The target is a subtilase-like protein from flowering plants (Mesangiospermae), and the sequence used here may be just one domain of it. The binder is a 123-residue nanobody, numbered sequentially along its chain rather than by an antibody scheme.

Target sequence: MAQKGTSTVGAGDEEARVHIVYTQPPEEEPEAYHVRTLTSVLGSEEAAREALIYSYSAAANGFSAKLTPKQVVDISNQPGVLQVTPSQNLQLH

Starting nanobody: QVQLVESGGGLVQAGGSLRLSCAASGAGFRILSMTWFRQAPGKEREFVAAVTMELGRTTYLPSVKGRFTISRDNAKNTVYLQMSSLKPEDTAVYYCGGLVLTESSGGLPDAYWGQGTQVTVSS

Structure prediction before any mutation:
Amino acid sequence: MAQKGTSTVGAGDEEARVHIVYTQPPEEEPEAYHVRTLTSVLGSEEAAREALIYSYSAAANGFSAKLTPKQVVDISNQPGVLQVTPSQNLQLH
Amino acid sequence: QVQLVESGGGLVQAGGSLRLSCAASGAGFRILSMTWFRQAPGKEREFVAAVTMELGRTTYLPSVKGRFTISRDNAKNTVYLQMSSLKPEDTAVYYCGGLVLTESSGGLPDAYWGQGTQVTVSS
């Protein structure tokens, strides 16, 4: 049964939530690559740096960032992005 | 509390094959991705291959693509690197790294890595 969860107040349905974005290994400094990838989707480096939470490197390639549902779709289509997973789905139980 | 342990290294002749394993053990963890990287004496650490555990998405260093295959066994928290057509330049210590969620991480994963396994390819 579908629940219509629409809201006319702010960006409630589109609120940014933390996601883990898995990427190819970068050919540049990892954080620079992560910011550039986010910039392509968020529209500015300022927005990208504000959304970025953590850049992983060496033992892992990817980053955590706050993304809206629309931004998740957009970043999933960026070259070099392998997978995007909401952090709320990452539970031990 | 999570240990990543590599195994399967050894001495092999050029053109030969080896299968490396990386097993995660411990309590209260979930592996999200695994990466193989290698380091030869006097050289910088080099990415080799990676896989996401949920969807099995992979990426490879171009020079090993077609020769090496990364695979996963989620039930065993283990990742494998099947190495074929080995060359002397593949000689290195191979490390696995992982993006791991633990009880202490508060919902965001951290990066972990093992102690390495030596691969030596003789000509």
């Amino acid at each position: 049964m579908a629940q219509k969860g629409t809201s006319t107040v702010g960006a409630g349905d589109e609120e940014a939530r933390v996601h883990i974005v898995y990427t190819q290994p970068p050919e540049e400094e990892p954080e620079a690559y992560h910011v550039r990838t986010l910039t392509s989707v968020l529209g500015s480096e300022e927005a990208a740096r504000e959304a970025l939470i953590y850049s992983y490197s060496a033992a892992a390639n990817g980053f955590s960032a706050k993304l809206t549902p629309k931004q998740v779709v957009d970043i999933s289509n960026q070259p070099g992005v392998l997978q995007v997973t909401p952090s709320q789905n990452l539970q031990l139980h | 509390q999570v240990q990543l342990v590599e195994s399967g290294g050894g001495l092999v002749q050029a053109g030969g094959s080896l299968r490396l394993s990386c097993a995660a053990s411990g309590a209260g963890f979930r592996i999200l991705s695994m990466t193989w990287f290698r380091q030869a004496p006097g050289k910088e650490r080099e990415f080799v291959a990676a896989v996401t555990m949920e969807l099995g998405r992979t990426t490879y260093l171009p020079s090993v693509k077609g020769r090496f295959t990364i695979s996963r066994d989620n039930a065993k928290n283990t990742v494998y690197l099947q190495m074929s057509s080995l060359k002397p330049e593949d000689t290195a210590v191979y490390y696995c790294g992982g993006l791991v969620l633990t009880e202490s991480s508060g919902g965001l994963p951290d990066a972990y890595w093992g102690q390495g396994t030596q691969v030596t390819v003789s000509s």

The site on the target includes the strand residues I20, Y22, T23, Y56, L82, Q83 and T85. Around them lie loop residues Q24 and P25, the loop from S57 to N61, and a stretch near the C-terminus made up of the helical N89 followed by L90, Q91 and L92. This surface mixes hydrophobic side chains with polar groups that can form hydrogen bonds.

All structures and binding effects described here are model predictions, so experiments might show something different. Each round makes one change to the template, meaning the best design so far, and is judged against it. The starting nanobody is the first template.

## Round 1: G28->N

The change G28->N, in the binder's CDR1, comes out ahead in the prediction. Glycine only grazes target L92, and asparagine does no more than that, so the contacts do not explain the gain. Replacing a glycine narrows the conformations a loop can adopt, which may help here, but that is an inference. N28 becomes part of the template.

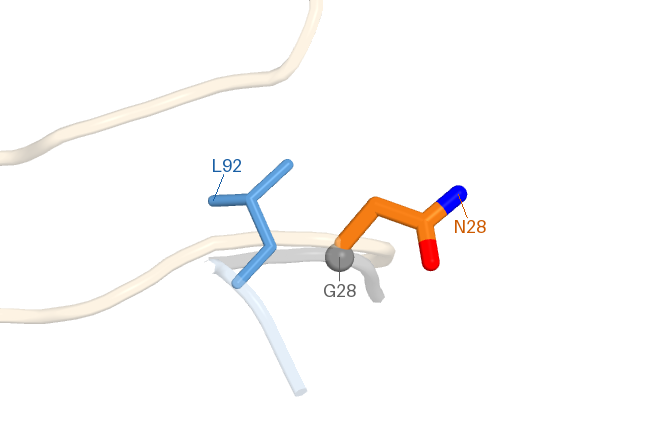
G28->N beside target L92, with the old side chain in gray, the new one in orange and target residues in blue. These views use one predicted model apiece and draw its polar contacts as dashes; some don't hold up in repeat predictions, and the text doesn't count them.

## Round 2: L101->E

In CDR3, L101->E is predicted to diminish binding sharply. The leucine rests against target L90 and L92, whereas the glutamate leaves both and has only marginal contact with S87 and Q88. Binder L32 also loses its contact with target L90, while the backbone of binder G107 gains a hydrogen bond to target S87.

The likely problem is that a charged carboxylate is a poor partner for two leucines. It costs energy to strip of water and gets nothing to pair with in return. The template keeps L101.

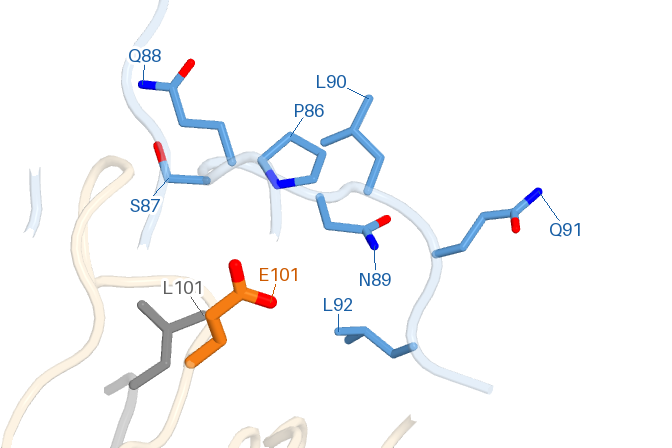
L101->E with the target stretch from P86 to L92, including L90 and Q91.

## Round 3: L32->Y

With L32->Y in CDR1, the design is inferior by the score. Leucine fits against target Y22 and L90. Tyrosine lies against I20 and T85 instead, and its backbone forms a hydrogen bond to Y22.

The effects spread beyond this position. The backbone of binder G107 gains hydrogen bonds to target S87 and N89, but binder R30 loses its bond to the Q91 backbone, E54 loses its bond to Q83, and L101 comes away from L92. The larger ring seems to rearrange the interface, and the new bonds apparently do not make up for what is lost. L32 stays.

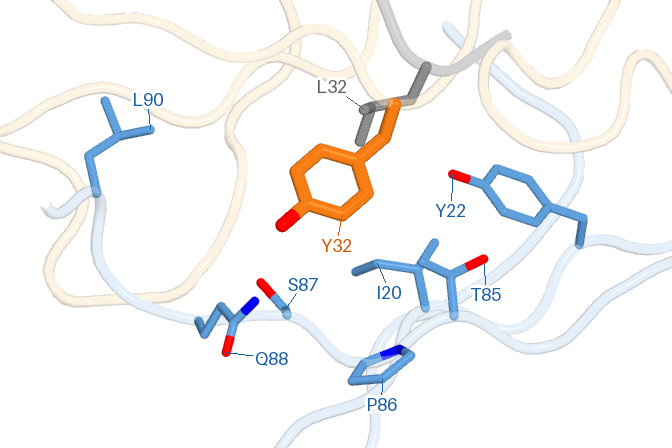
L32->Y among target I20, Y22, T85 and L90, with P86 to Q88 also drawn.

## Round 4: G98->D

G98->D, near the start of CDR3, falls far behind in the prediction. Both residues make only glancing contact with target A59, and the one contact lost is elsewhere, the hydrogen bond from binder E54 to target Q83. These contacts say little about why the penalty is so large. Possibly the position has no room for a side chain, or cannot accommodate a charge next to the target's alanine loop. The glycine is retained.

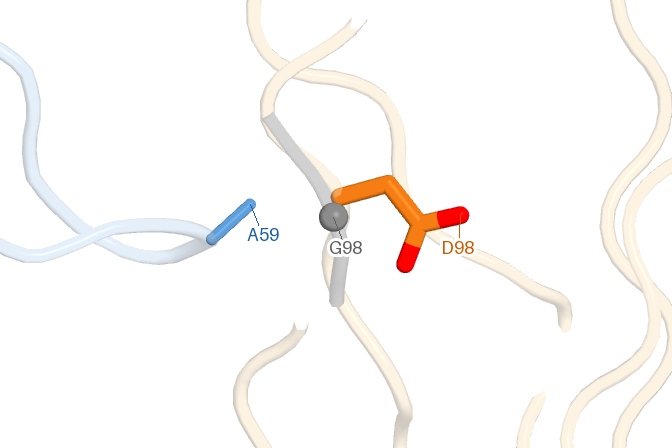
G98->D next to target A59.

## Round 5: L55->T

Making the change L55->T in CDR2 gives a design that is much inferior by the score. Leucine lies against target Q83, while threonine forms a hydrogen bond to it, and the neighbouring binder E54 loses its own bond to Q83. New contacts from binder R45 to target A58 and from binder L101 to target Q91 do not rescue the design.

In effect, Q83 swaps one hydrogen-bond partner for another and loses its leucine cover. That cover probably matters, since a glutamine has nonpolar carbons to shield as well as a polar tip. The template remains as it was.

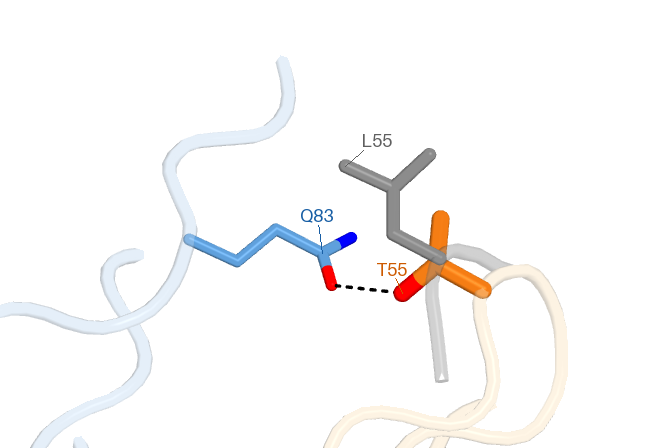
L55->T alongside target Q83.

## Round 6: E54->T

E54->T, also in CDR2, is predicted to diminish binding. Glutamate and threonine each form a hydrogen bond to target Q83, but in the variant, binder L32 no longer lies against target Y22. The longer, charged glutamate may make the better bond, or may reach Q83 without pulling the neighbouring loops out of place. Simply having a hydrogen bond here does not make two side chains equivalent, and E54 is kept.

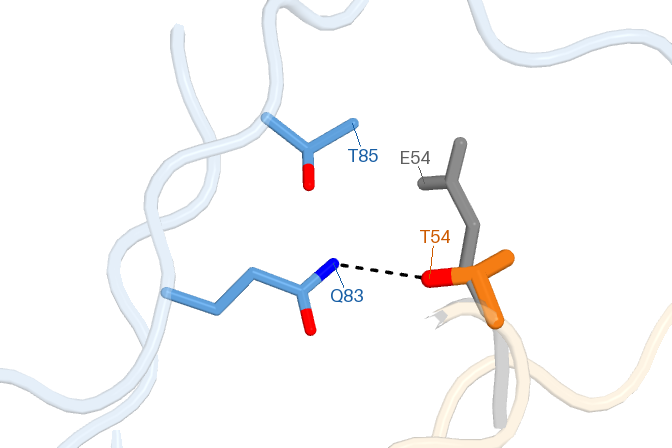
E54->T with target Q83 and T85.

## Round 7: L55->D

The CDR2 change L55->D comes out a long way behind in the prediction. Where leucine sits against target Q83, the aspartate variant yields no reliable binding arrangement, so its contacts cannot be interpreted. Threonine and aspartate are both smaller and more polar than leucine, and both fare badly, which suggests that this position needs nonpolar bulk. Aspartate also puts a second negative charge directly beside binder E54. Leucine remains in the template.

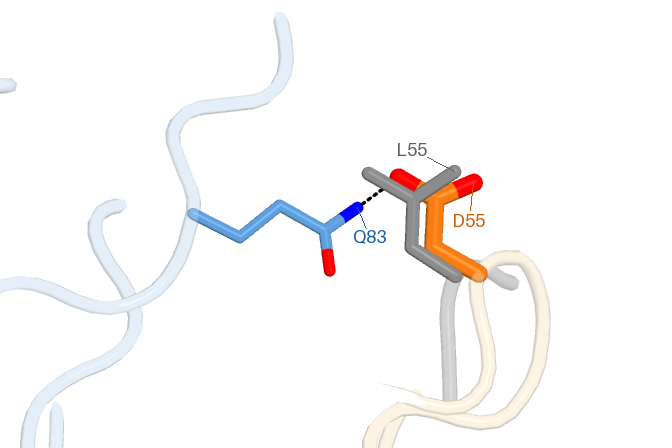
L55->D shown with target Q83.

## Round 8: S33->Y

S33->Y in CDR1 is predicted to boost binding. Serine contacts only target Y22. Tyrosine keeps that contact, extends to A60 and N61, and forms hydrogen bonds to N61 and the backbone of T23. Binder L99 also gains a contact with target Y22.

The serine probably leaves space unfilled between the target's strand and the loop carrying A60. Tyrosine suits such a gap, with a broad ring to fill it and a hydroxyl for the polar groups at its edge. Unlike the tyrosine tried at position 32, it adds contacts without displacing existing ones. Y33 is carried forward along with N28.

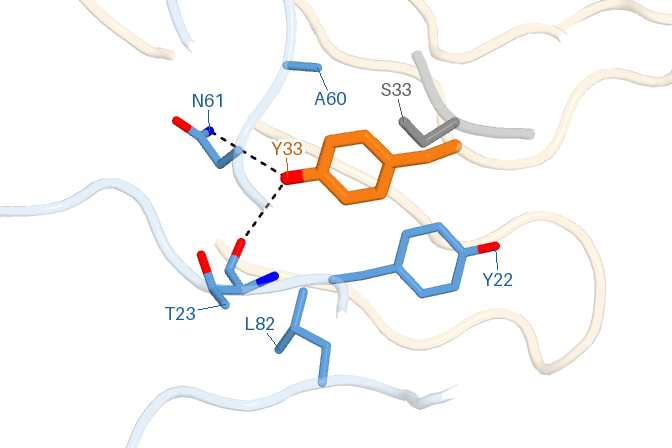
S33->Y surrounded by target Y22, T23, A60, N61 and L82.

## Round 9: P109->D

By the score, P109->D in CDR3 is superior to the template. Proline sits against target I20 and makes a backbone hydrogen bond to Y56, yet the aspartate has no lasting contact with the target at all.

Other binder residues shift. L108 takes over the contact with target I20, L101 adds Q91, and R30 gains a hydrogen bond to the N89 backbone. Against this, Y33 loses its bond to target N61 and L99 loses contact with A60. The benefit therefore looks indirect: removing the rigid proline may let CDR3 settle differently, with the aspartate left facing water. D109 joins N28 and Y33 in the template.

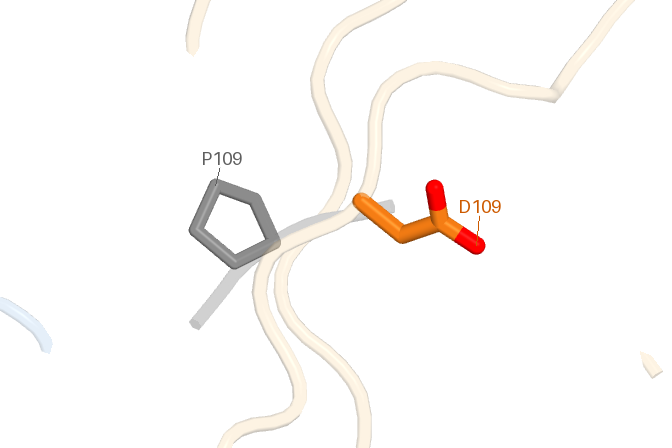
P109->D, with the old binder laid onto the new pose and no target residue near enough to be drawn.

## Round 10: R30->I

R30->I in CDR1 leaves predicted binding about the same. Arginine's hydrogen bond to the backbone of target N89 gives way to isoleucine resting against Q91 and L92. Binder N28 now makes fuller contact with target L92, while binder L101 loses Q91. This looks like an even trade of a polar contact for nonpolar ones, and the template keeps R30.

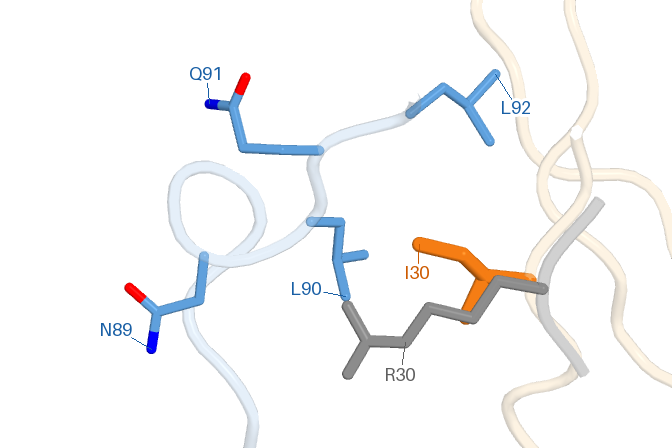
R30->I beside target N89, L90, Q91 and L92.

## Round 11: N28->T

The prediction puts N28->T, in CDR1, roughly level with the template. Threonine sits properly against target L92, which asparagine only skims, but the closer contact brings no clear gain. That both residues do about equally well fits the idea that the earlier improvement came from replacing glycine rather than from a particular interaction. N28 stays.

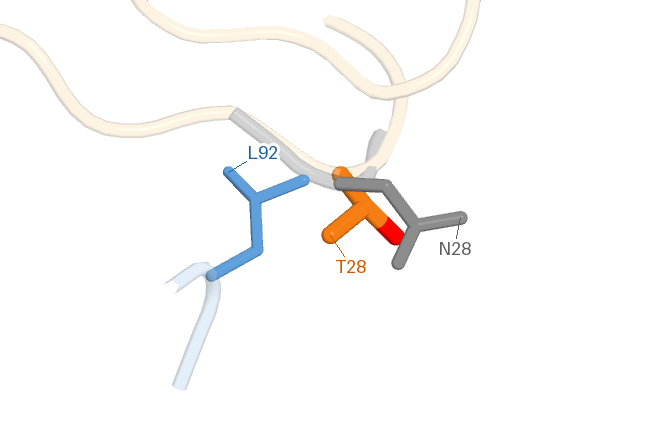
N28->T near target L92.

## Round 12: R30->K

R30->K in CDR1 makes little difference to the score. Lysine preserves the positive charge but loses the hydrogen bond to the backbone of target N89, and it only brushes Q91 and L92. With arginine, isoleucine and lysine all performing alike, neither that bond nor the charge appears essential. The change is not adopted.

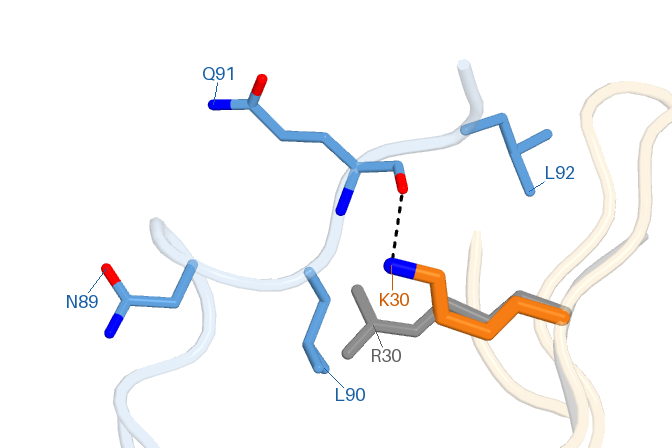
R30->K with the target segment from N89 to L92.

## Round 13: L101->F

With L101->F in CDR3, binding is predicted to be essentially unchanged. Phenylalanine covers the same target residues as leucine, namely L90, Q91 and L92. Set beside the large penalty for glutamate, this suggests that the patch needs a hydrophobic partner but accepts either an aliphatic or an aromatic one. The extra bulk adds nothing evident, so L101 remains.

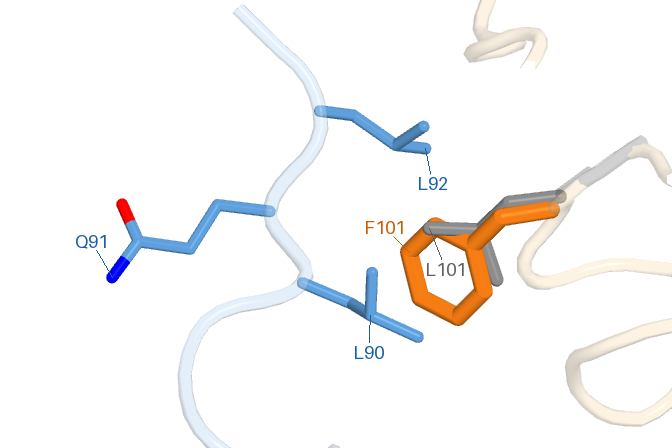
L101->F against target L90, Q91 and L92.

## Round 14: L108->Y

The CDR3 change L108->Y comes out behind in the prediction. Leucine spans target I20 and Y56. Tyrosine keeps I20 but gives up Y56, reaching instead to S87 and L90 and forming a hydrogen bond to the S87 backbone.

Binder Y33 regains its bond to target N61 but loses the one to the T23 backbone. Binder R30 loses its bond to the N89 backbone, and binder T52 loses contact with target L82. As at position 32, a tyrosine in place of a well-seated leucine seems to disturb more than it adds. The template retains L108.

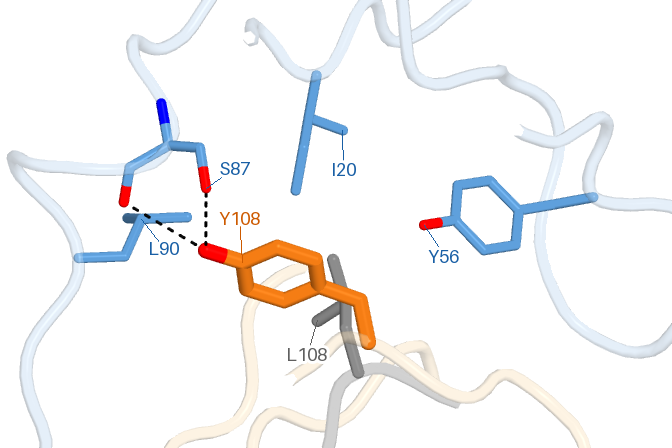
L108->Y among target I20, Y56, S87 and L90.

## Round 15: T59->V

T59->V in CDR2 comes out neither ahead nor behind in the prediction. Threonine contacts target Q24 and L82, and valine keeps both while adding P25. The two side chains are nearly the same shape, so the tie suggests that threonine's hydroxyl contributes little here. T59 is left in place.

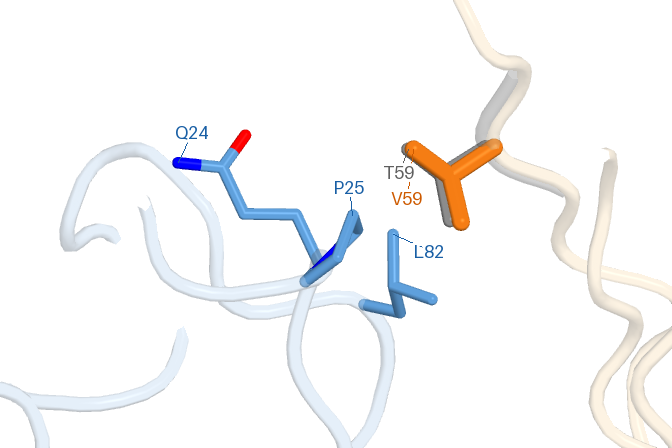
T59->V with target Q24, P25 and L82.

## Round 16: F29->T

For F29->T in CDR1, the score is about the same as the template's. Each residue has only slight contact with target L92, and the loss of binder Y33's contact with target N61 carries no evident cost. The phenylalanine ring appears to do little for this interface, and the template is unchanged.

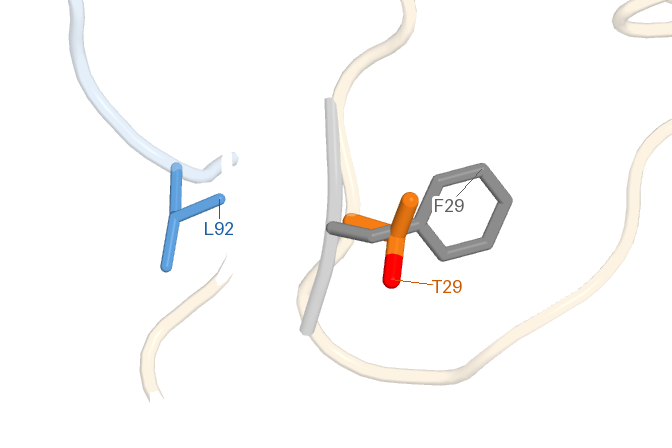
F29->T close to target L92.

## The resulting design

The best design overall is the template from round 9, which carries G28->N, S33->Y and P109->D. It is far superior to the starting nanobody by the score, and its interface is predicted with confidence.

Final nanobody: QVQLVESGGGLVQAGGSLRLSCAASGANFRILYMTWFRQAPGKEREFVAAVTMELGRTTYLPSVKGRFTISRDNAKNTVYLQMSSLKPEDTAVYYCGGLVLTESSGGLDDAYWGQGTQVTVSS

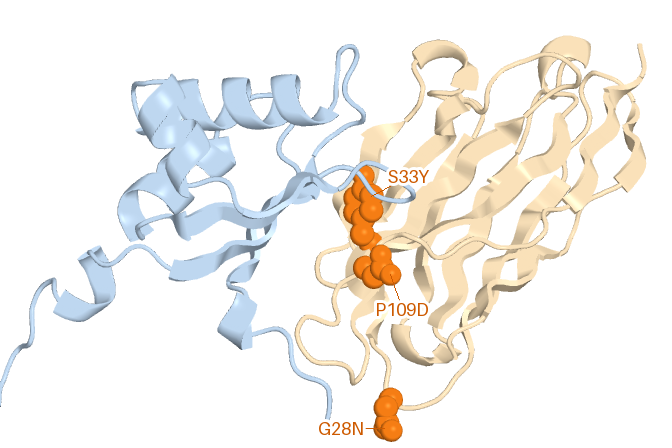
The whole final complex, with the target in pale blue, the binder in pale orange and the side chains that differ from the start as orange spheres.

## What the predictions favor

At the target's strands, the predictions favor a leucine at binder position 32, against Y22 and L90, and a tyrosine at 33, reaching from Y22 to A60 and N61 and bonding to the T23 backbone. Target Q83 is best served by hydrogen bonds from binder T52 and E54 together with nonpolar cover from L55, while binder R57 holds the adjacent L82. In CDR3, a hydrophobic leucine or phenylalanine at 101 suits target L90 to L92, and a leucine at 108 suits I20 and Y56. Aspartate is preferred to proline at 109, probably for its effect on the loop.

In the final model, binder D110 forms hydrogen bonds along the target backbone from S57 to A60, with T35, F37 and W113 also meeting that loop. No round tests these residues, so their importance is inferred from the structure alone.

Binder positions 29, 30 and 59 tolerate the replacements tried, and 28 does as well with threonine as with asparagine. The predictions argue against acidic residues at 55, 98 and 101, threonine at 54 or 55, and tyrosine at 32 or 108. Across these rounds, a new hydrogen bond tends not to pay when it displaces existing nonpolar contacts.